Side-chain swaps in a nanobody against a putative CRISPR-associated protein

The surface covered by this nanobody consisted of several beta strands, a short helix and an arginine-rich C-terminal tail, with aromatic and aliphatic side chains lying among basic ones. It belonged to the target, a putative CRISPR-associated protein from Micrococcales. All structures and binding outcomes described here were computed predictions, and none was measured.

Target sequence: MYLTKFSLNPSRRGTRHLLGSPQRMHAAVLACYPPEAQTGRVLWRVDRPQRHECFLYVVGAAEPDLTTLVEQAGWPMTQTWQTTTYAPFLSRLADGQRWRFRLSANPVHVLRQEGAPRGKVVPHVTAHQQEQWLREHGAGWGFSICDPEGAAEGGVVVTGRQADAFSRGDPAGGRRGRVTISRVQFDGALTVTDVGLFREALVGGMGRAKAYGCGLMTLARPR

Starting nanobody: QVQLVESGGGLVQAGGSLRLSCAASGRTISTYDVGWYRQAPGKQRELVAAIYTDDFNIYGDFVKGRFTISRGNAKNTVYLQMNSLSVEDTAVYYCAATRLRSDDFFGLFNSQYQYWGQGTQVTVSS

Here is the predicted structure of the unmutated complex.
């Protein structure tokens, strides 16, 4: 597994074009890989820690070549990207460790419809529902939310919400394939409960809409 | 600002050991995340080991249990014990330190480190 950090230039038209559609960003990320590597799991996330700073993180099984992305949306005179192996960090994870985390995800639930053979997948809409969704899925991903001492909640907070609506393909004559993705950013603290499951989730992604920049969790040391 | 001076490099036969030291001045090194990096001619600088203020540590894949990073707080120093050295370990070894925390990953990107030493040469002969 390889981890890549790339500096997007937020003042460029190429960057705004990619940021305007997760489908376009996903296509641009895949284009950094040779065709034989494009069928593997590729996770990405865009972070904007400051108005003038914009970072693309990519996790994949192969080493990418981001030369074209630099020309389209980067800083071609001063910055490229950095790629490193992810294994050194992953190998040091263990049960009982505490981490701060960020995750951009697509929290959904299934509505059971009477008489229908299948339920309907719909997004969670409130911050409380979205936080509960992460708590409930944590065990299957090898972690639990670490709440403040003596508190029943507060170990995870919704820090951003965005509804991405875009066309899939090139619609013509009202045959538009519209896709809406409810993207939720979580910040919080977790305890590793099953390191095997946790490693799998970190590299395989957490939840739905991975092709649209959801499911990549990043970790930081506890404060 | 903290100043870092590496020492303990030199010529060693394959299978031998060296202990590198990163002596800090100006600030207490125990309040910094510290990394050891290496660079061979014509290659990119690569992570050897990192130790954080809570003593969590990581190692590059090529280390394979041969190296150990540690703190010597009484001497304001961070050490890299290198055992079972091979010709492939020949490089300039750099110490780096930072107080800036990144929320992305544990110092896997060398651009996160604020302060760098001048490096010490390690040469492993067959």
């Amino acid at each position: 597994m390889y981890l890549t950090k790339f500096s997007l230039n937020p003042s460029r038209r190429g960057t705004r074009h990619l940021l305007g559609s997760p489908q376009r960003m996903h296509a641009a990320v895949l284009a950094c890989y040779p065709p034989e590597a494009q069928t593997g799991r590729v996770l990405w996330r865009v972070d904007r820690p400051q108005r003038h700073e914009c970072f693309l993180y990519v996790v994949g099984a192969a080493e990418p070549d981001l030369t074209t992305l630099v020309e389209q949306a980067g800083w071609p005179m001063t910055q490229t990207w950095q790629t490193t192996t992810y294994a050194p960090f992953l190998s040091r994870l263990a049960d009982g460790q505490r981490w701060r985390f960020r995750l951009s995800a697509n929290p959904v639930h299934v509505l059971r419809q009477e008489g229908a053979p299948r339920g309907k997948v719909v997004p969670h809409v409130t911050a409380h529902q979205q936080e509960q969704w992460l708590r409930e899925h944590g065990a299957g991903w090898g972690f639990s939310i670490c709440d403040p001492e003596g508190a029943a909640e507060g170990g995870v907070v919704v820090t951003g919400r965005q509804a991405d609506a875009f066309s899939r393909g090139d619609p013509a004559g009202g045959r538009r394939g519209r896709v809406t993705i409810s993207r939720v950013q979580f910040d919080g603290a977790l305890t590793v409960t099953d390191v095997g499951l946790f490693r799998e989730a970190l590299v395989g992604g957490m939840g739905r809409a991975k092709a649209y920049g959801c499911g990549l969790m990043t970790l930081a040391r506890p404060r | 600002q903290v100043q870092l001076v590496e020492s303990g490099g030199g010529l060693v036969q394959a299978g031998g050991s060296l202990r590198l030291s990163c002596a800090a001045s100006g600030r207490t090194i125990s309040t910094y995340d510290v990394g050891w990096y290496r660079q061979a001619p014509g290659k990119q600088r690569e992570l050897v080991a990192a130790i954080y203020t809570d003593d969590f540590n990581i190692y590059g894949d090529f280390v394979k249990g041969r190296f150990t990073i540690s703190r010597g707080n009484a001497k304001n120093t961070v050490y890299l014990q290198m055992n079972s050295l091979s010709v492939e370990d020949t490089a300039v070894y750099y110490c780096a330190a930072t107080r800036l925390r990144s929320d992305d990953f544990f110092g896997l990107f060398n651009s996160q480190y604020q302060y760098w030493g001048q490096g010490t040469q390690v040469t492993v002969s067959s």

Residues are numbered sequentially along each chain, without an antibody numbering scheme. In the starting model, the nanobody's CDR3 lay across target L3, K5, Y57, F89 and T218, while CDR2 met target R92, W99 and R221. Each mutant was built on and compared with the best design so far, called the template.

1. The first swap was R101->E in CDR3, where the arginine had rested against target R221 and R223 despite sharing their charge. The mutant scored below the template. It could not be placed on the target with confidence, so no contacts were available to explain why an apparently complementary charge fared worse.

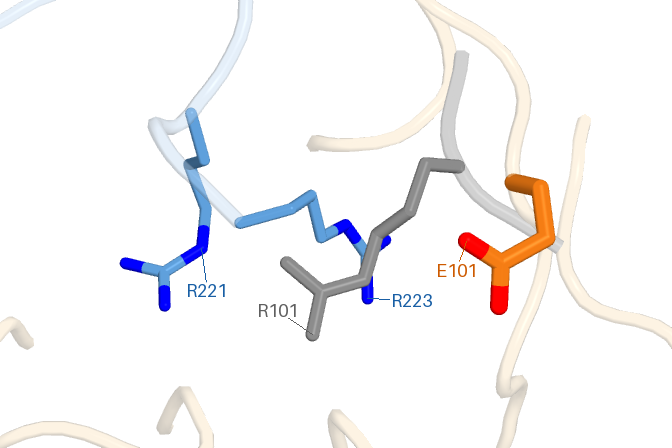
R101->E beside target R221 and R223, with the old side chain in gray, the new one in orange and target residues in blue. The close-ups each come from a single predicted structure, whose polar contacts are dashed; only those that persist from model to model count as bonds in the text.

2. F109->P replaced a CDR3 ring that lay across target L3, T4, K5, Q82 and T84. This swap was predicted to destabilize the complex, and no reliable binding arrangement emerged. Proline probably could not cover the strands as the broad ring had, and it may also have bent the loop.

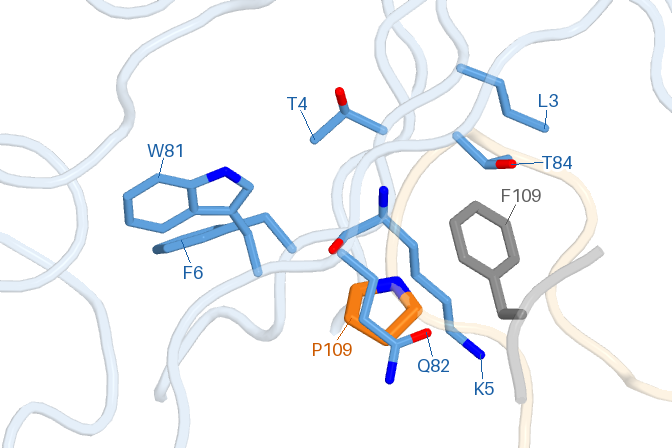
F109->P, overlaid on the template's pose, near target L3, K5, Q82 and T84.

3. D104->P removed a CDR3 aspartate that formed a salt bridge with target K5 and both hydrogen-bonded to and packed against target Y57. The modelled interface improved greatly, and this mutant became the template. P104 sat against target Y57 and T218. Elsewhere, binder D61 gained a hydrogen bond to target T85, while binder N110 lost its bond to target Q82. A compact nonpolar ring that also restrained the loop was apparently worth more here than the salt bridge.

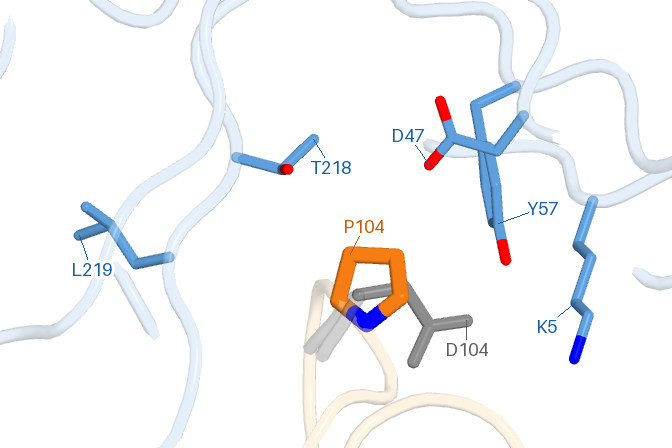
D104->P among target K5, Y57 and T218.

4. In CDR2, N57->T changed an asparagine that held target R92 through both a backbone and a side-chain hydrogen bond. Predicted binding was about the same, and the template was kept. T57 retained only the backbone bond, while binder F106 picked up contacts with target F89 and W99. The side-chain bond therefore looked dispensable.

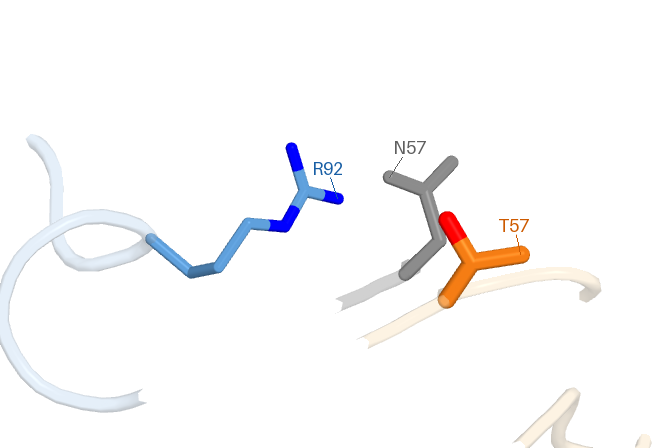
N57->T next to target R92.

5. This mutant combined D54->Q, F56->L and F109->Y. In the template, D54 had no consistent partner, F56 leaned on target R92 and W99, and F109 covered the strands around target L3 and T84. Together the swaps were predicted to impair binding severely, leaving no trustworthy placement of the nanobody. Losing the ring at 56 or adding a hydroxyl at 109 could have disturbed the packing, but the three effects could not be separated.

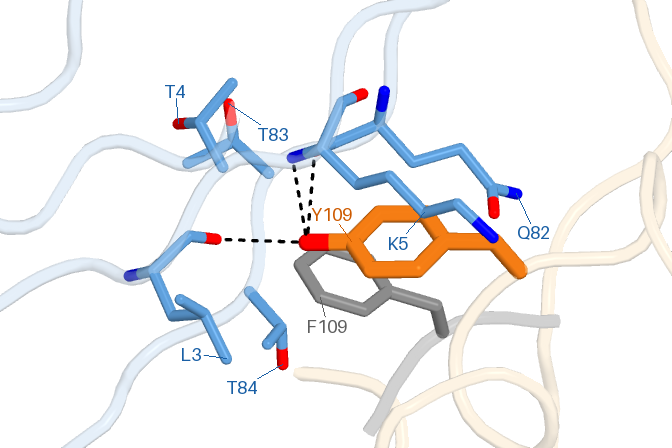
F109->Y with target L3, K5, Q82 and T84.

6. Three CDR3 swaps came together: R101->Y, P104->I and F105->L. R101 had touched target R223, P104 target Y57 and T218, and F105 target L3, Y57, Y86 and T218. The modelled interface deteriorated. Y101 met target A220 and bonded to the backbone of target R221, and I104 kept the proline's partners. L105 traded target Y57 and T218 for F89 and L219, including a backbone hydrogen bond to the latter. Hydrogen bonds from binder D61 to target T85 and from binder S111 to target K5 disappeared, so the local gains may have come at the cost of how the whole nanobody sat.

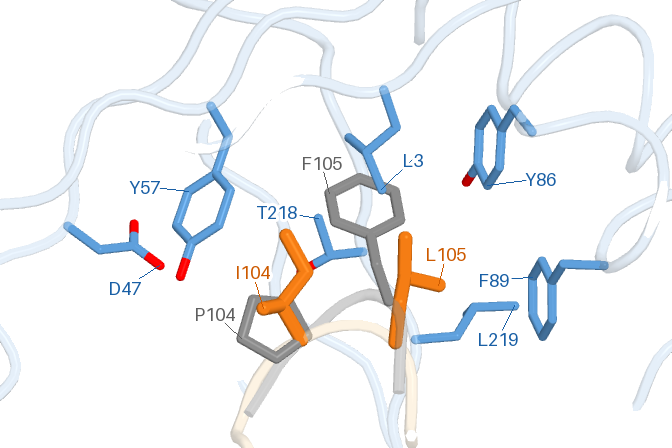
F105->L and P104->I among target L3, Y57, Y86, F89, T218 and L219.

7. D103->Q, P104->K and F105->N altered consecutive CDR3 residues. D103 had formed a salt bridge with target K5, and the other two had covered the patch around target Y57 and T218. The combination scored below the template. Q103 lay against target R100, while K104 reached target D47, P49 and Y57 but came near the like charge of target R102. N105 hydrogen-bonded to target Y57 without replacing the ring's packing. Lost nonpolar contact and charge repulsion were both plausible causes, though neither was isolated.

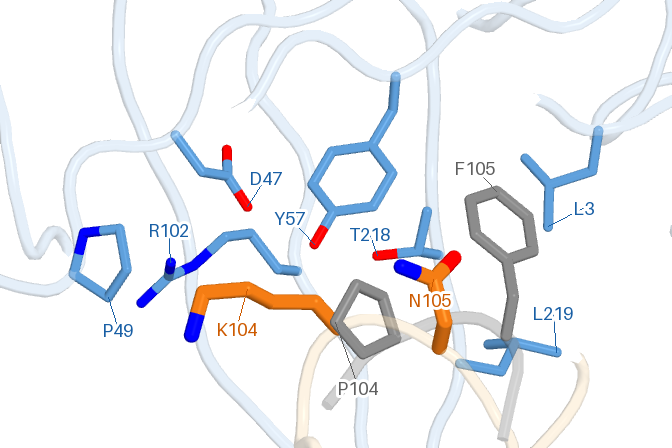
P104->K and F105->N with target L3, D47, P49, Y57, R102 and T218.

8. Y52->L exchanged a CDR2 tyrosine that rested on target R221. The mutant scored about level with the template and was not carried forward. Leucine touched the same arginine, binder F56 gained contact with target F89, and binder I58 lost contact with target R92. An aromatic ring did not seem necessary at 52.

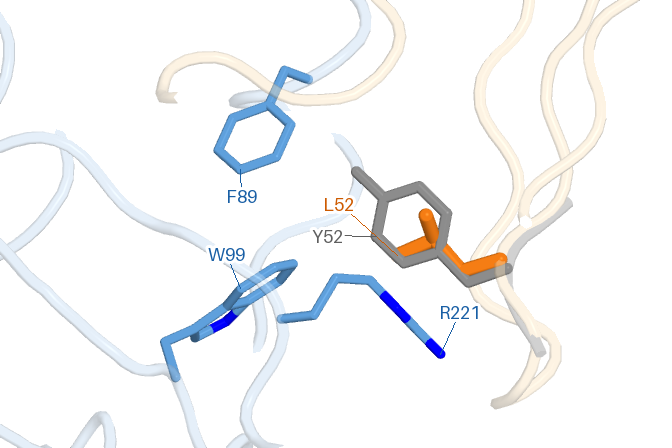
Y52->L near target F89, W99 and R221.

9. The next mutant carried D103->S, N110->P and Q112->D in CDR3. D103 had paired with target K5, N110 had a backbone hydrogen bond with target Q82, and Q112 had no lasting contact. These swaps were predicted to stabilize the complex, and all three entered the template. The new residues only grazed the target: S103 at target L219 and A220, P110 at target Q82, and D112 at target K5. However, binder F105 now reached target V59, and binder S111 bonded to target Q82. The benefit may have come through loop shape, with no single swap identifiable as its source.

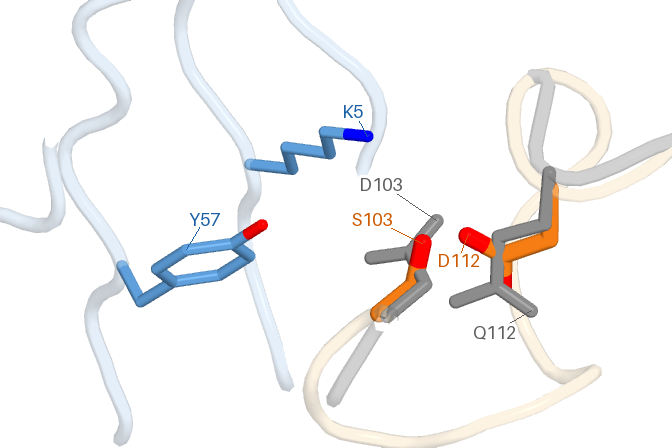
D103->S and Q112->D with target K5 and Y57.

10. N57->T was made again on the new template, where the asparagine still had both kinds of hydrogen bond to target R92. The modelled interface was neither better nor worse to any clear degree, so N57 stayed. The backbone bond survived, binder D112 formed a salt bridge with target K5, and binder I58 left target P88. As before, the asparagine's amide seemed to add little.

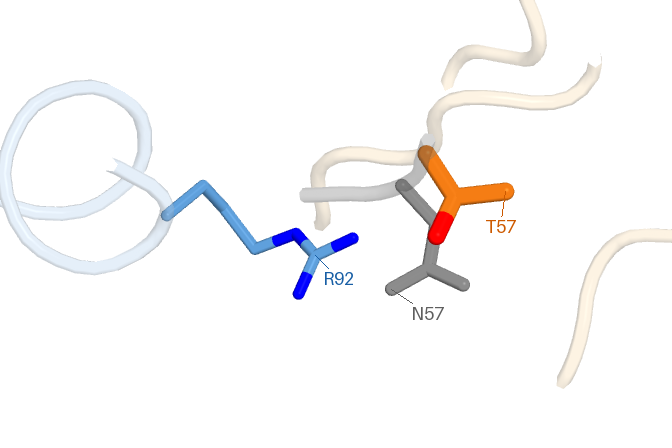
N57->T and the neighboring target R92.

11. F56->Y added a hydroxyl to the CDR2 ring that packed against target R92 and W99. The swap was predicted to impair binding. Y56 stayed on target R92 and hydrogen-bonded to the backbone of target F89, but it no longer met target W99. The site probably accommodated a plain ring more easily, since a hydroxyl needs extra room and is costly to remove from water.

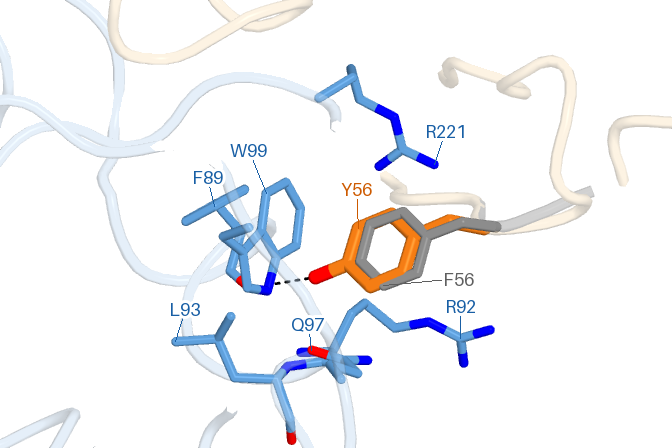
F56->Y among target F89, R92, W99 and R221.

12. R101->E was repeated, this time with the arginine only brushing target A220 and R221. Predicted binding was essentially unchanged, and the template stood. E101 made only a glancing contact with target A220. The same swap had been unfavorable in the starting design, which suggested that the intervening CDR3 changes had made this position less important.

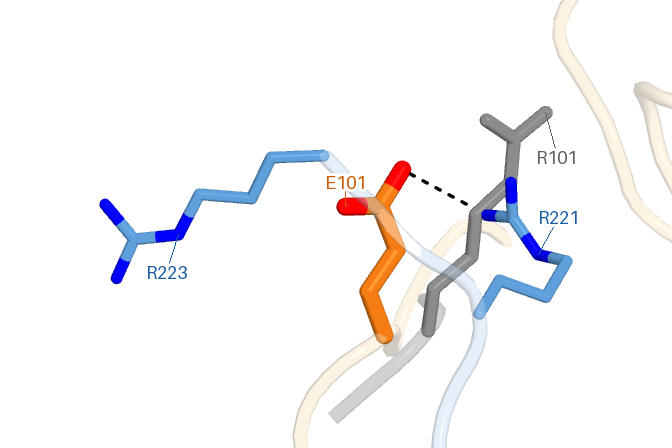
R101->E shown with target R221 and R223.

13. Y52->D put an acid in place of the CDR2 tyrosine lying against target R221. This mutant scored above the template and replaced it. D52 formed a salt bridge with target R221, while binder D54 lost its own bridge to that residue. Binder L108 gained contact with target T84 and binder D112 paired with target K5, although binder I58 and F105 lost contact with target P88 and V59, respectively. Since leucine at 52 had made little difference, the gain probably came from the negative charge more than from removing the ring.

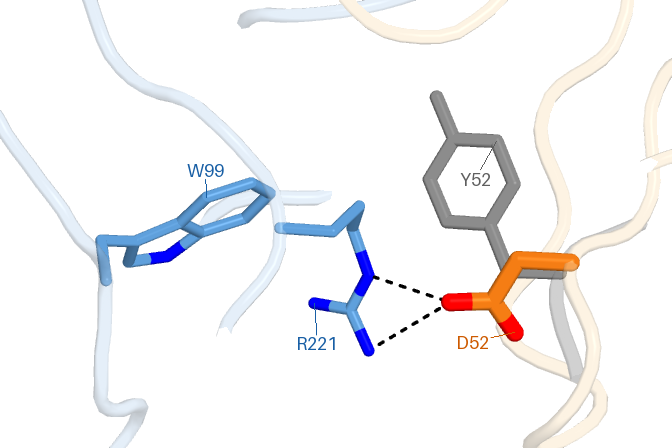
Y52->D beside target W99 and R221.

14. L108->H changed a CDR3 leucine nestled against target T84, P88 and F89. The modelled interface deteriorated. H108 touched target L3, T84 and F89 and bonded to the backbone of target T85, but left P88. The backbone hydrogen bond between binder F105 and target L219 also went, as did the packing of binder I58 on target R92 and binder F106 on target R221. A polar ring likely fitted this largely nonpolar spot less well and displaced its neighbors.

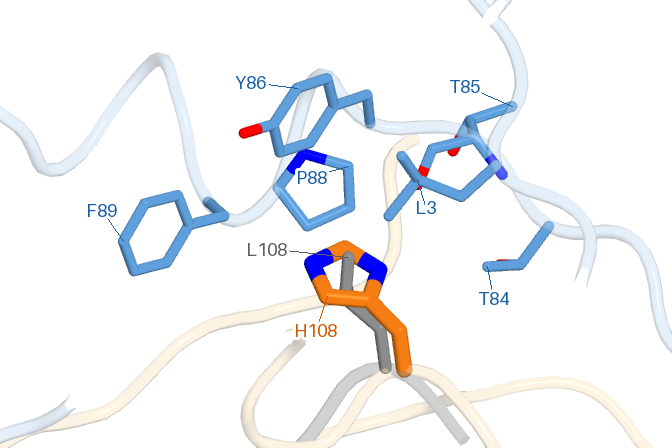
L108->H among target L3, T84, T85, P88 and F89.

15. D52->K, F56->Y and Y59->V were combined in CDR2. D52 had paired with target R221, F56 had packed against target R92, W99 and R221, and Y59 had skimmed target P88. The set was predicted to destabilize the complex strongly. K52 scarcely reached target R221 and P222, and binder V59 remained marginal. Y56 kept target R92 and W99 and bonded to the R92 backbone, while binder D61 lost its bond to target T85. Replacing a salt bridge with a like charge was a likely contributor, though F56->Y had also been unfavorable alone.

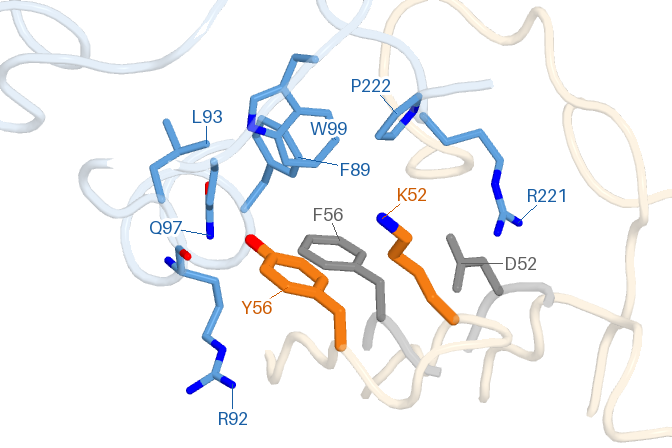
F56->Y and D52->K with target R92, W99, R221 and P222.

16. R101->G removed a side chain that made only fleeting contact with the target's tail, from A220 to R223. The mutant scored on a par with the template, which was retained. G101 just brushed target A220, and binder F106 gained contact with target F89. In this background, the side chain at 101 appeared to contribute little.

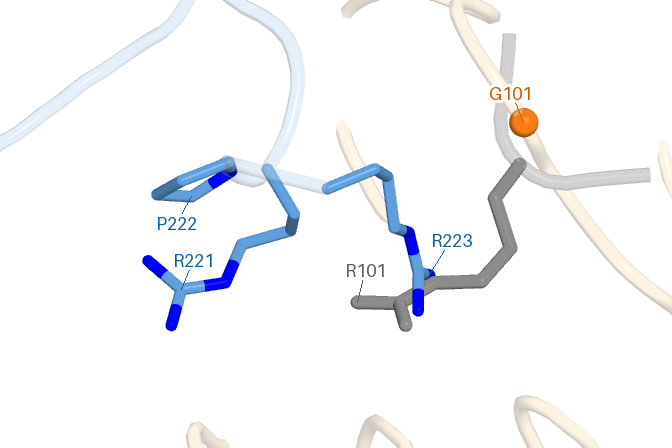
R101->G near target R221, P222 and R223.

17. I58->P replaced a CDR2 isoleucine that rested against target R92. The result scored far below the template. P58 lay on target P88 instead, binder F56 shifted from target R221 to F89, and binder L108 lost target T84, although binder D54 regained its salt bridge with target R221. Proline restricts the backbone and lacks an amide hydrogen, so it may have distorted the segment that held target R92.

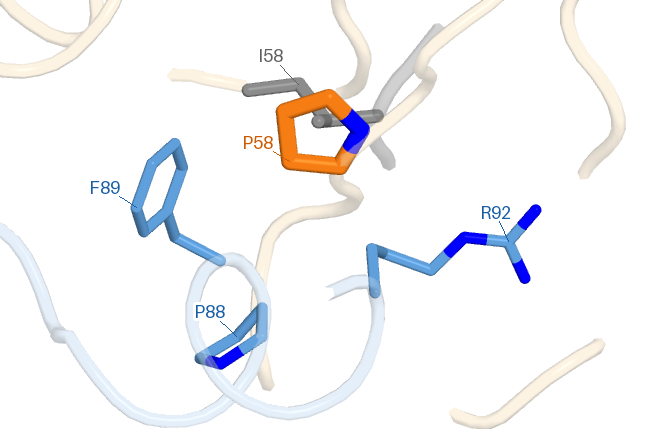
I58->P with target P88, F89 and R92.

The best design overall was mutant 13, which carried Y52->D, D103->S, D104->P, N110->P and Q112->D. It scored far above the starting nanobody, and its interface was predicted with confidence.

Final sequence: QVQLVESGGGLVQAGGSLRLSCAASGRTISTYDVGWYRQAPGKQRELVAAIDTDDFNIYGDFVKGRFTISRGNAKNTVYLQMNSLSVEDTAVYYCAATRLRSSPFFGLFPSDYQYWGQGTQVTVSS

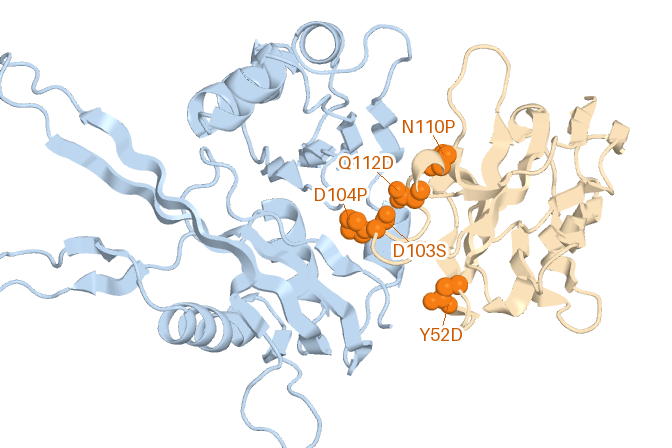
The whole final complex, with the target in pale blue, the binder in pale orange and side chains that differ from the start as orange spheres.

Against this target, the predictions favored a nonpolar CDR3 core: proline at 104 against target Y57 and T218, phenylalanine at 105 among target L3, Y57, Y86 and T218, leucine at 108 by target P88 and F89, and phenylalanine at 109 across the strands. The evidence for F105 came only from combined swaps. In CDR2, they favored phenylalanine at 56 against target R92 and W99, and isoleucine at 58 beside target R92. Around that core, acids met the target's basic residues, with D52 pairing with target R221 and D112, introduced only in combination, with target K5.

Binder position 57 tolerated threonine, and 101 tolerated glutamate or glycine once CDR3 had changed. The predictions disfavored more polar rings at 56 and 108, even when these made new hydrogen bonds, as well as combinations that put lysine at 52 or 104 near target arginines. Proline depended on its location: it was favored at 104 and accepted in combination at 110, but was predicted to impair binding at 58 and 109.